The target, ribosome-binding factor A from an unclassified Candidatus Omnitrophota bacterium: MSRLERVAQQLKREISKILLSEVQDPRIGFLTVTNVKVSPDLRVAKVYYTILGDEKLRESTQEGLESATRYIRRLVAHRMKIKFIPEIRFYFDSELTRRLKVDKILDELRDETMEFDKEEDSSEQ

The starting design, a 63-residue minibinder: QNNEEEEIKIQLIILAILYLMRRRKGKKFSREKAIKILRKMGKRRGISEDTIEQGEEYIKKIV

Folding the sequences together gives this model.
């Protein structure tokens, strides 16, 4: 595994943890980090993410991530032992979102919960 | 076979479960229901049993 790959994987792990447990910004929806790409000079880390929700939630999430970037970078610096912490830039992962049919996941889940609710209603009596 | 996409798919299904649990004010999923939904959706998407089991362990921690 190359140095760039090691740094990118470590960044992905640490940023995912921070976003899950250390950032309390109501603009940020439920998201997952899909990839981290680090420039060859280690100066920039592009953090790709996807979310469940409509375009308004996507826009508010991007705004929240941008406003939290300095805080996230500070926490990463504390947790990682590298000389220079890359500048962190967040990008919505439109390609993976489309390829994995993320917009369909909520539809499938709604169908599953409707089947569960129907069975429970009829059997609870 | 590349498990990275399967892991992302499982994370997205878990996020969807959490999203609906947050929106269901009086009818939250039990842990057992959340696991059943994860398994059913994971199998439909062709996700390996190993990756589905990892998702179940994660749900047990957060639900």
């Amino acid at each position: 595994m190359s140095r760039l790959e090691r740094v990118a994987q470590q960044l992905k792990r640490e940023i995912s943890k921070i976003l899950l447990s250390e950032v309390q910004d109501p603009r940020i929806g439920f998201l997952t980090v899909t990839n981290v790409k680090v420039s060859p000079d280690l100066r920039v880390a592009k953090v790709y993410y996807t979310i469940l929700g409509d375009e308004k939630l996507r826009e508010s999430t991007q705004e929240g991530l941008e406003s939290a970037t300095r805080y996230i970078r500070r926490l990463v610096a504390h947790r990682m032992k590298i000389k220079f912490i890359p500048e962190i830039r967040f990008y919505f992962d439109s390609e993976l979102t489309r390829r994995l049919k993320v917009d369909k996941i909520l539809d499938e889940l709604r169908d599953e919960t409707m089947e569960f609710d129907k069975e429970e209603d009829s059997s609870e009596q | 076979q590349n498990n990275e996409e399967e892991e992302i798919k499982i994370q997205l299904i878990i996020l969807a479960i959490l999203y609906l649990m947050r929106r269901r004010k009086g009818k939250k999923f039990s842990r057992e229901k959340a696991i059943k939904i994860l398994r059913k959706m994971g199998k439909r998407r062709g996700i390996s049993e190993d990756t589905i089991e990892q998702g179940e362990e994660y749900i047990k921690k957060i639900v």

The site had two parts. One was a patch of target strands and loops, including Phe30, Thr32, Thr34, Thr50 and Leu52. The other was a helical stretch from Leu96 onward, where greasy residues such as Leu100, Ile105 and Leu109 lay among charged ones. The binder's first helix reached both parts, while its second followed the helical stretch. Every structure and every effect on binding described here was computed, and none was measured.

The first variant, K40R, left predicted affinity about where it was. In the binder's second helix, Lys40 had formed salt bridges with the target's Glu112 and Glu115. Arginine preserved the positive charge and the link to Glu112, but let go of Glu115. The starting sequence remained the working design.

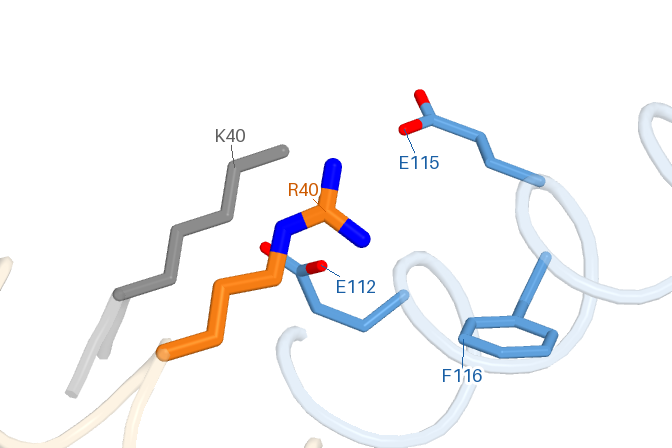
K40R beside the target's Glu112, Glu115 and Phe116, with the old side chain gray, the new one orange and target residues blue. Throughout, dashed lines are the polar contacts of just the one model drawn; the description keeps to bonds found in a majority of the models.

Pairing L15T with K40R also made no real difference to predicted binding. Leu15, in the binder's first helix, had rested against the target's Phe30, Leu31 and Thr32. The smaller threonine touched Phe30 and Leu52 and hydrogen-bonded to Thr32, while the binder's Gln11 lost its own bond to that residue. The pair was set aside.

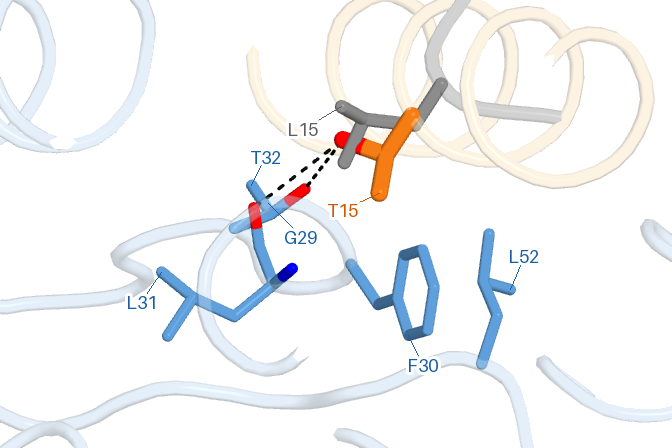
L15T near the target's Phe30, Leu31, Thr32 and Leu52.

A16K with L20R gave a poorer predicted binder, and the model could not place it reliably. In the working design's first helix, Ala16 had grazed the target's Leu52, Ile105, Leu106 and Leu109, and Leu20 had leaned on Leu109. Long, positively charged side chains may have suited this greasy surface badly, though neither swap was tested alone.

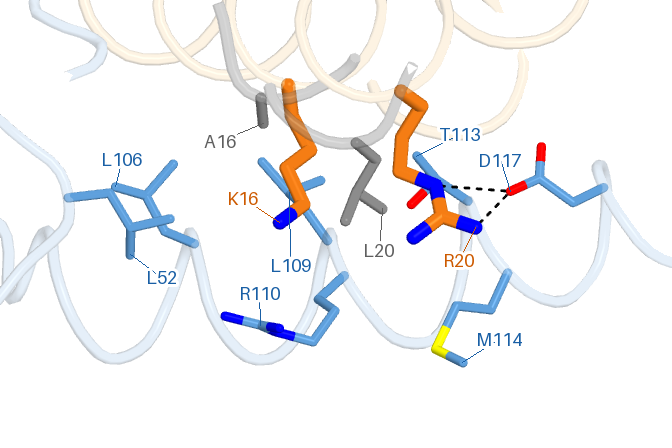
A16K and L20R with the target's Leu52, Leu106, Leu109 and Arg110.

With R24Q and K40R together, predicted affinity rose. Binder residue 24 gave up its salt bridge to the target's Asp117 and made no lasting contact as glutamine. The binder's Lys33 switched from Glu120 to Asp117, and Arg40 paired with Glu119. Since K40R alone had been neutral, the gain probably needed R24Q, perhaps because it let these charges find new partners. Both swaps entered the working design.

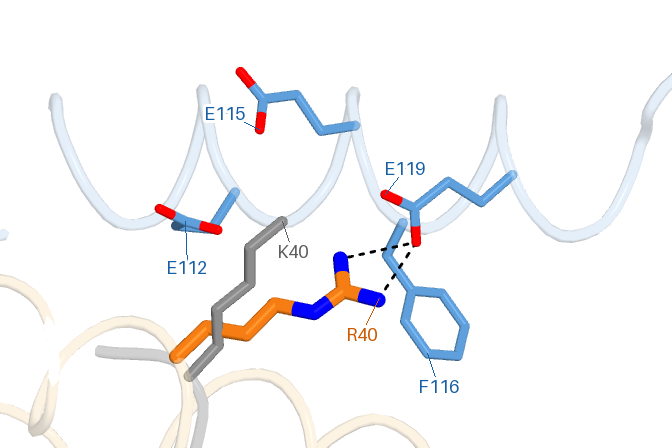
K40R among the target's Glu112, Glu115, Phe116 and Glu119.

The combination of E4N and L20E was predicted to stabilize the complex. Near the start of the binder's first helix, Glu4 had lacked a regular partner, whereas asparagine hydrogen-bonded to the target's Lys12. Glu20 lay against the target's Leu109 as leucine had, and its negative charge may have suited nearby Arg110, although no salt bridge appeared here. The credit could not be divided, and both swaps were carried forward.

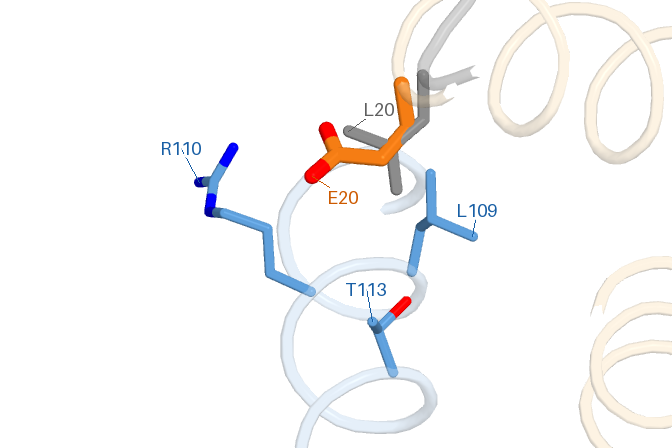
L20E next to the target's Leu109, Arg110 and Thr113.

Predicted affinity fell sharply with R22V and M41H. Binder Arg22 had only brushed the target's Phe30, and valine lost that touch. In the second helix, Met41 had lain across the target's Glu108, Leu109 and Glu112; histidine gained a hydrogen bond to Glu112 but no longer reached Leu109. Losing flexible, hydrophobic cover there was a plausible cause, though R22V could have contributed.

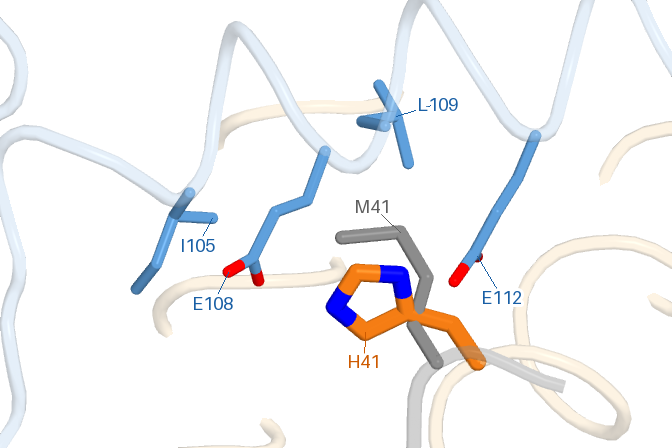
M41H against the target's Ile105, Glu108, Leu109 and Glu112.

K9L, on its own, made a better predicted binder. Both the old lysine and the new leucine in the first helix sat against the target's Leu100, so the partner stayed the same while the chemistry changed. Leucine probably offered a better hydrophobic match, with no charge to accommodate, and it favors helices too. It joined the working design.

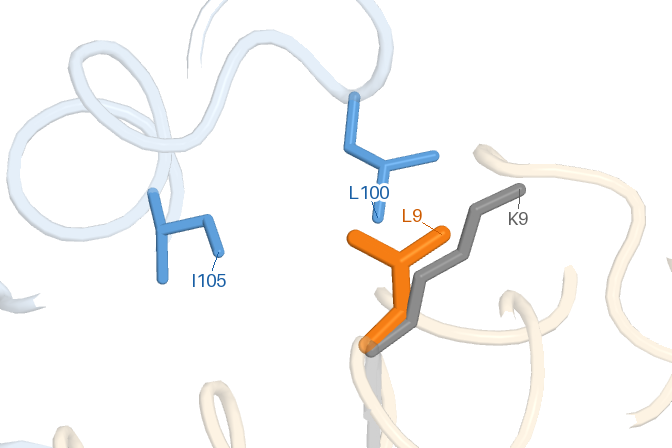
K9L beside the target's Leu100 and Ile105.

I8V with Y19N was about as likely to bind, by the model, as the working design, and was not kept. Valine held the contacts that binder Ile8 had made with the target's Thr34 and Leu96 and added Leu100. Asparagine still met the target's Phe30, suggesting that binder position 19 did not need an aromatic ring.

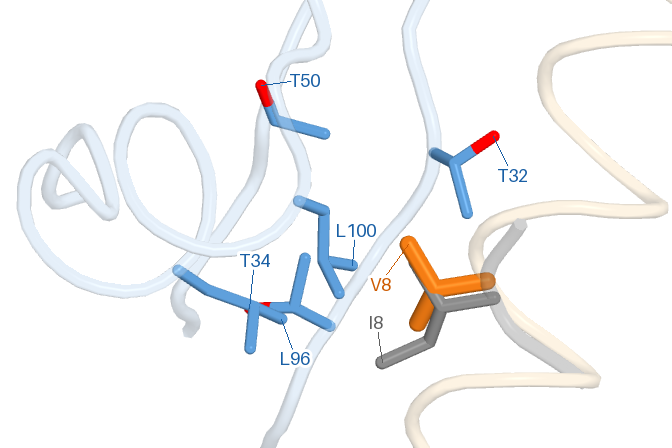
I8V with the target's Thr34, Leu96 and Leu100.

When I8V came with Q11N instead, predicted affinity again held level. Valine touched the same target residues as in the previous variant, and binder residue 11 only skimmed the target's Thr32 with either amide. Shortening both side chains while preserving their character seemed tolerable, but the working design stayed as it was.

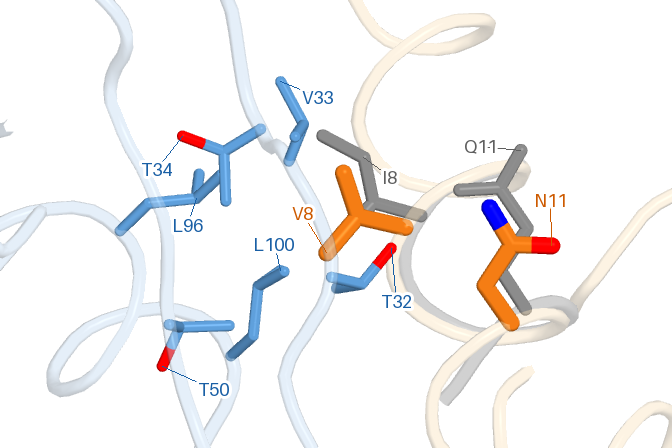
I8V and Q11N near the target's Thr32, Thr34, Leu96 and Leu100.

A16T and K33M were together predicted to destabilize the complex. Threonine pressed more closely than alanine against the target's Ile105, Leu106 and Leu109, and the binder's Leu12 lost touch with Leu52. In the second helix, methionine kept Lys33's contact with the target's Phe116 but could not replace its salt bridge to Asp117. Crowding, the missing charge, or both may have been responsible.

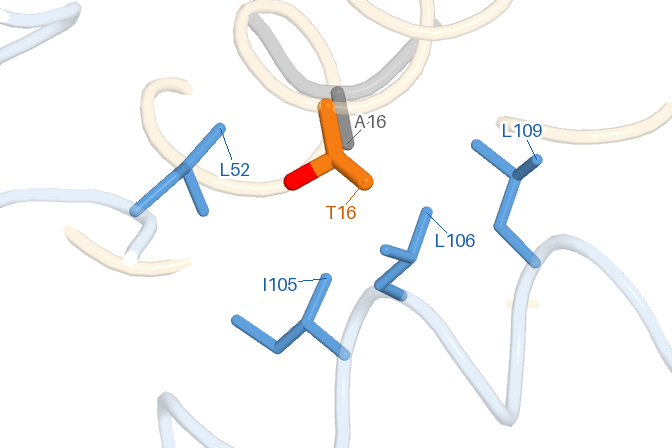
A16T facing the target's Leu52, Ile105, Leu106 and Leu109.

Next came N4Y with R44K, which scarcely moved predicted affinity and was not adopted. Binder Asn4 was by now only loosely touching the target's Lys12 and Thr34, and tyrosine made a hydrogen bond to the Thr34 backbone. In the second helix, lysine maintained Arg44's salt bridge to the target's Glu112, so either positive residue appeared to serve.

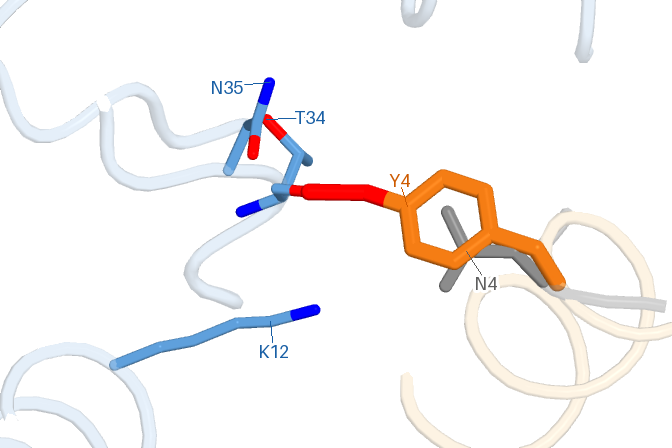
N4Y near the target's Lys12, Thr34 and Asn35.

L12Q plus A16L was far less likely to bind, by the model. Binder Leu12 had nestled between the two parts of the site, among the target's Thr32, Thr50, Leu52, Val102 and Ile105. Glutamine hydrogen-bonded to Thr32 and the Thr50 backbone but lost Ile105, while Leu16 filled the space where alanine had made only light contact. Burying a polar group may have cost more than its bonds returned, and the larger residue 16 may have crowded the interface.

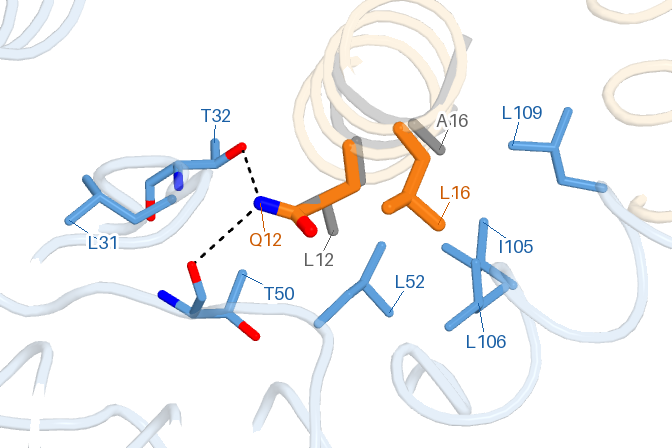
L12Q and A16L among the target's Thr32, Thr50, Leu52, Ile105, Leu106 and Leu109.

The model saw little change from K36R with E53K, so neither was retained. Like Lys36 before it, arginine in the second helix lay against the target's Phe116, and it added salt bridges to Glu119 and Glu120. Such pairs often yield little when water competes for them. Binder residue 53, in the third helix, had no consistent target contact either way.

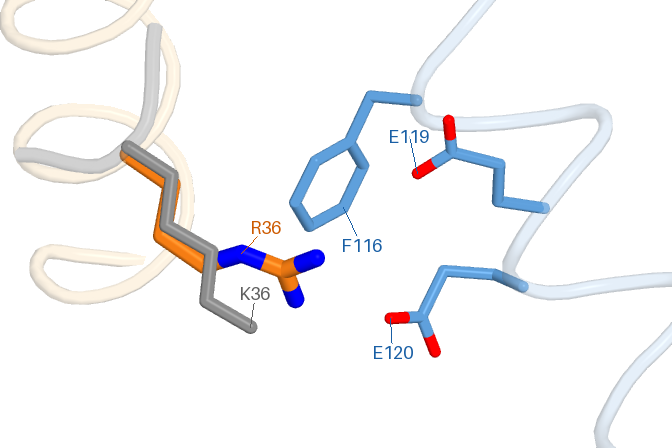
K36R with the target's Phe116, Glu119 and Glu120.

I17R and E20D produced a much poorer predicted binder, with no trustworthy placement on the target. Binder Ile17 had been lightly touching the target's Leu109, and Glu20 had rested on the same residue. Arginine may have disrupted hydrophobic packing, while aspartate is shorter than glutamate and less comfortable in a helix. Without a dependable structure, these remained guesses.

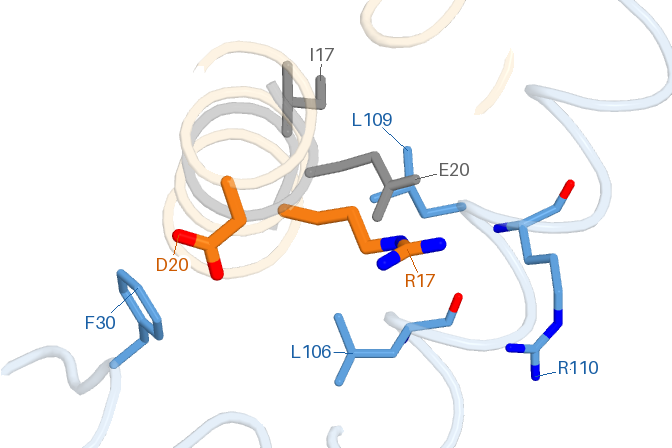
I17R and E20D, laid onto the earlier design's pose, near the target's Phe30, Leu106, Leu109 and Arg110.

For L9F with K28F, predicted binding was essentially unchanged, and the pair was passed over. Phenylalanine at binder position 9 met the target's Ile105 in place of Leu100, apparently exchanging one hydrophobic contact for another. Residue 28, in a binder loop, found no regular partner as lysine or phenylalanine.

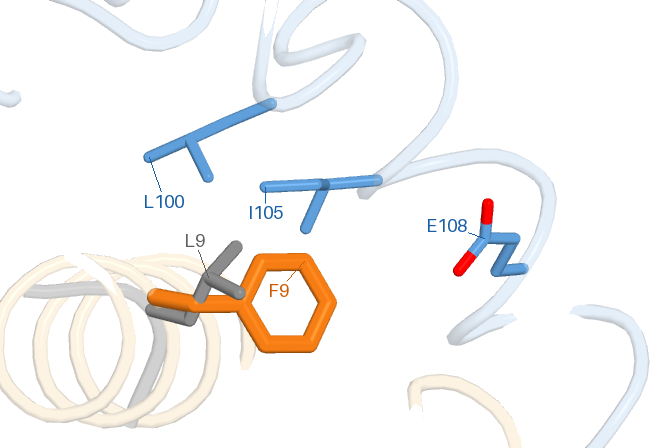
L9F near the target's Leu100, Ile105 and Glu108.

Q11K with L15F likewise brought no clear shift in predicted affinity and was left behind. Lysine grazed the target's Thr32 just as binder Gln11 had. Phenylalanine settled against the target's Leu31, replacing Leu15's light contacts across that patch. Alongside the earlier threonine result, this suggested that position 15 was permissive.

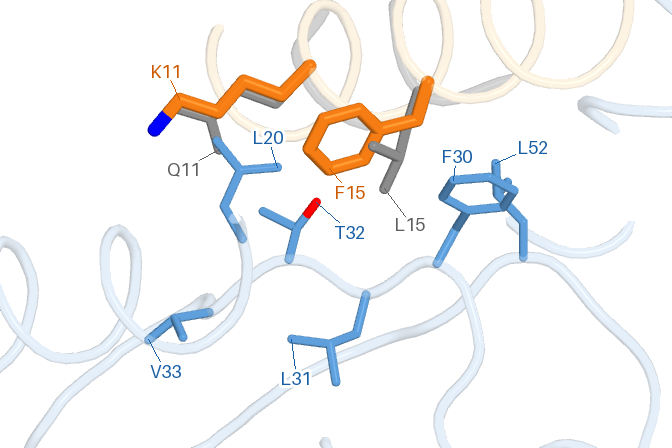
Q11K and L15F by the target's Phe30, Leu31, Thr32 and Leu52.

I8N and L9M were predicted to destabilize the complex severely. Asparagine hydrogen-bonded to the target's Lys12 and the Thr34 backbone but lost Ile8's contact with Leu96. Methionine kept Leu9's contact with the target's Leu100 and added Ile105. Because valine had been tolerated at binder position 8 and phenylalanine at 9, the polar asparagine was the likelier cause, though it was not isolated.

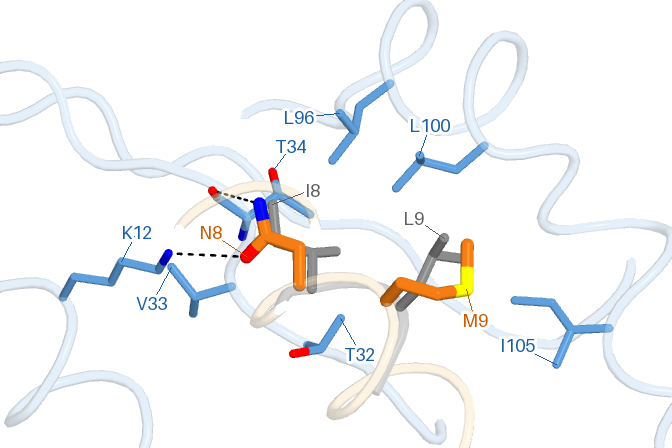
I8N and L9M with the target's Lys12, Thr34, Leu96, Leu100 and Ile105.

With E5K and L12F, predicted affinity dropped steeply. Reversing the charge at binder position 5 removed a salt bridge to the target's Arg99 and loosened the contact with Leu100. Phenylalanine retained all of Leu12's partners and added the target's Ile51, so its contacts showed no obvious fault. The ring may have been too bulky, or the charge reversal may have done the damage.

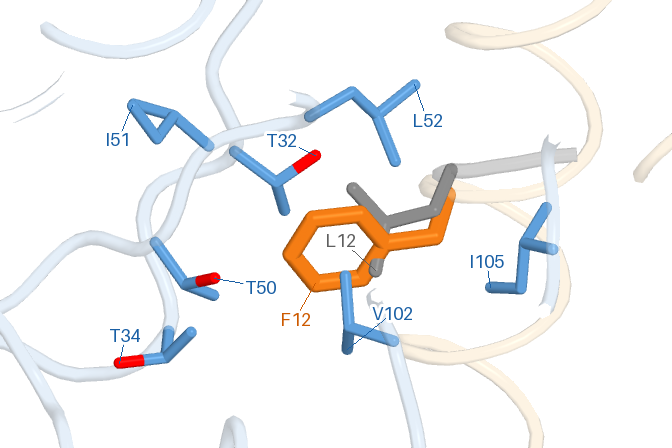
L12F among the target's Thr32, Thr50, Ile51, Leu52, Val102 and Ile105.

The best design overall carried E4N, K9L, L20E, R24Q and K40R. It was a far better predicted binder than the start, and its interface was modelled with confidence.

Its sequence: QNNNEEEILIQLIILAILYEMRRQKGKKFSREKAIKILRRMGKRRGISEDTIEQGEEYIKKIV

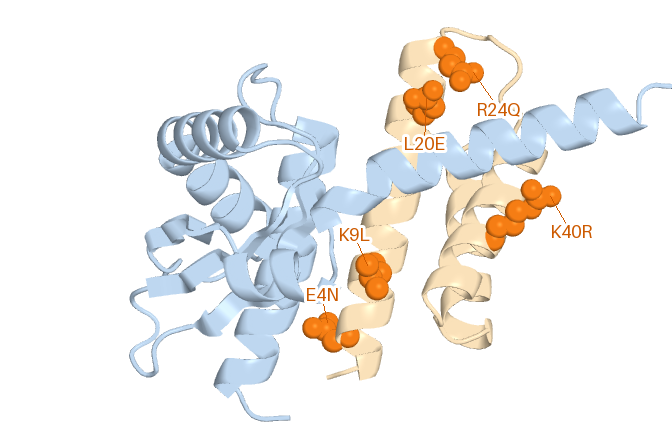
The final complex, with the target pale blue, the binder pale orange and side chains that differ from the start as orange spheres.

The predictions favored a hydrophobic face on the binder's first helix: isoleucine or valine at 8 against the target's Thr34 and Leu96, leucine at 9 against Leu100, and leucine at 12 between the strands and Ile105. Only the gain at position 9 was traced to a single swap. Around the target's Leu109, the preferred design had small Ala16, Ile17, Glu20 and the second helix's Met41, while binder positions 4, 11, 15 and 19 accepted alternatives.

Around that center, the predictions favored complementary charges, with binder Glu5 opposite the target's Arg99, and Lys33, Arg40, Arg44 and Arg45 opposite Asp117, Glu119, Glu112 and Glu108. Neutral glutamine at 24 appeared to suit this arrangement. On the evidence of paired swaps, the changes to avoid were polar residues at 8, 12 or 41, extra bulk at 12 or 16, positive charge at 5, 16, 17 or 20, and loss of the charge at 33. New hydrogen bonds did not rescue predicted affinity in variants that gave up central hydrophobic contacts.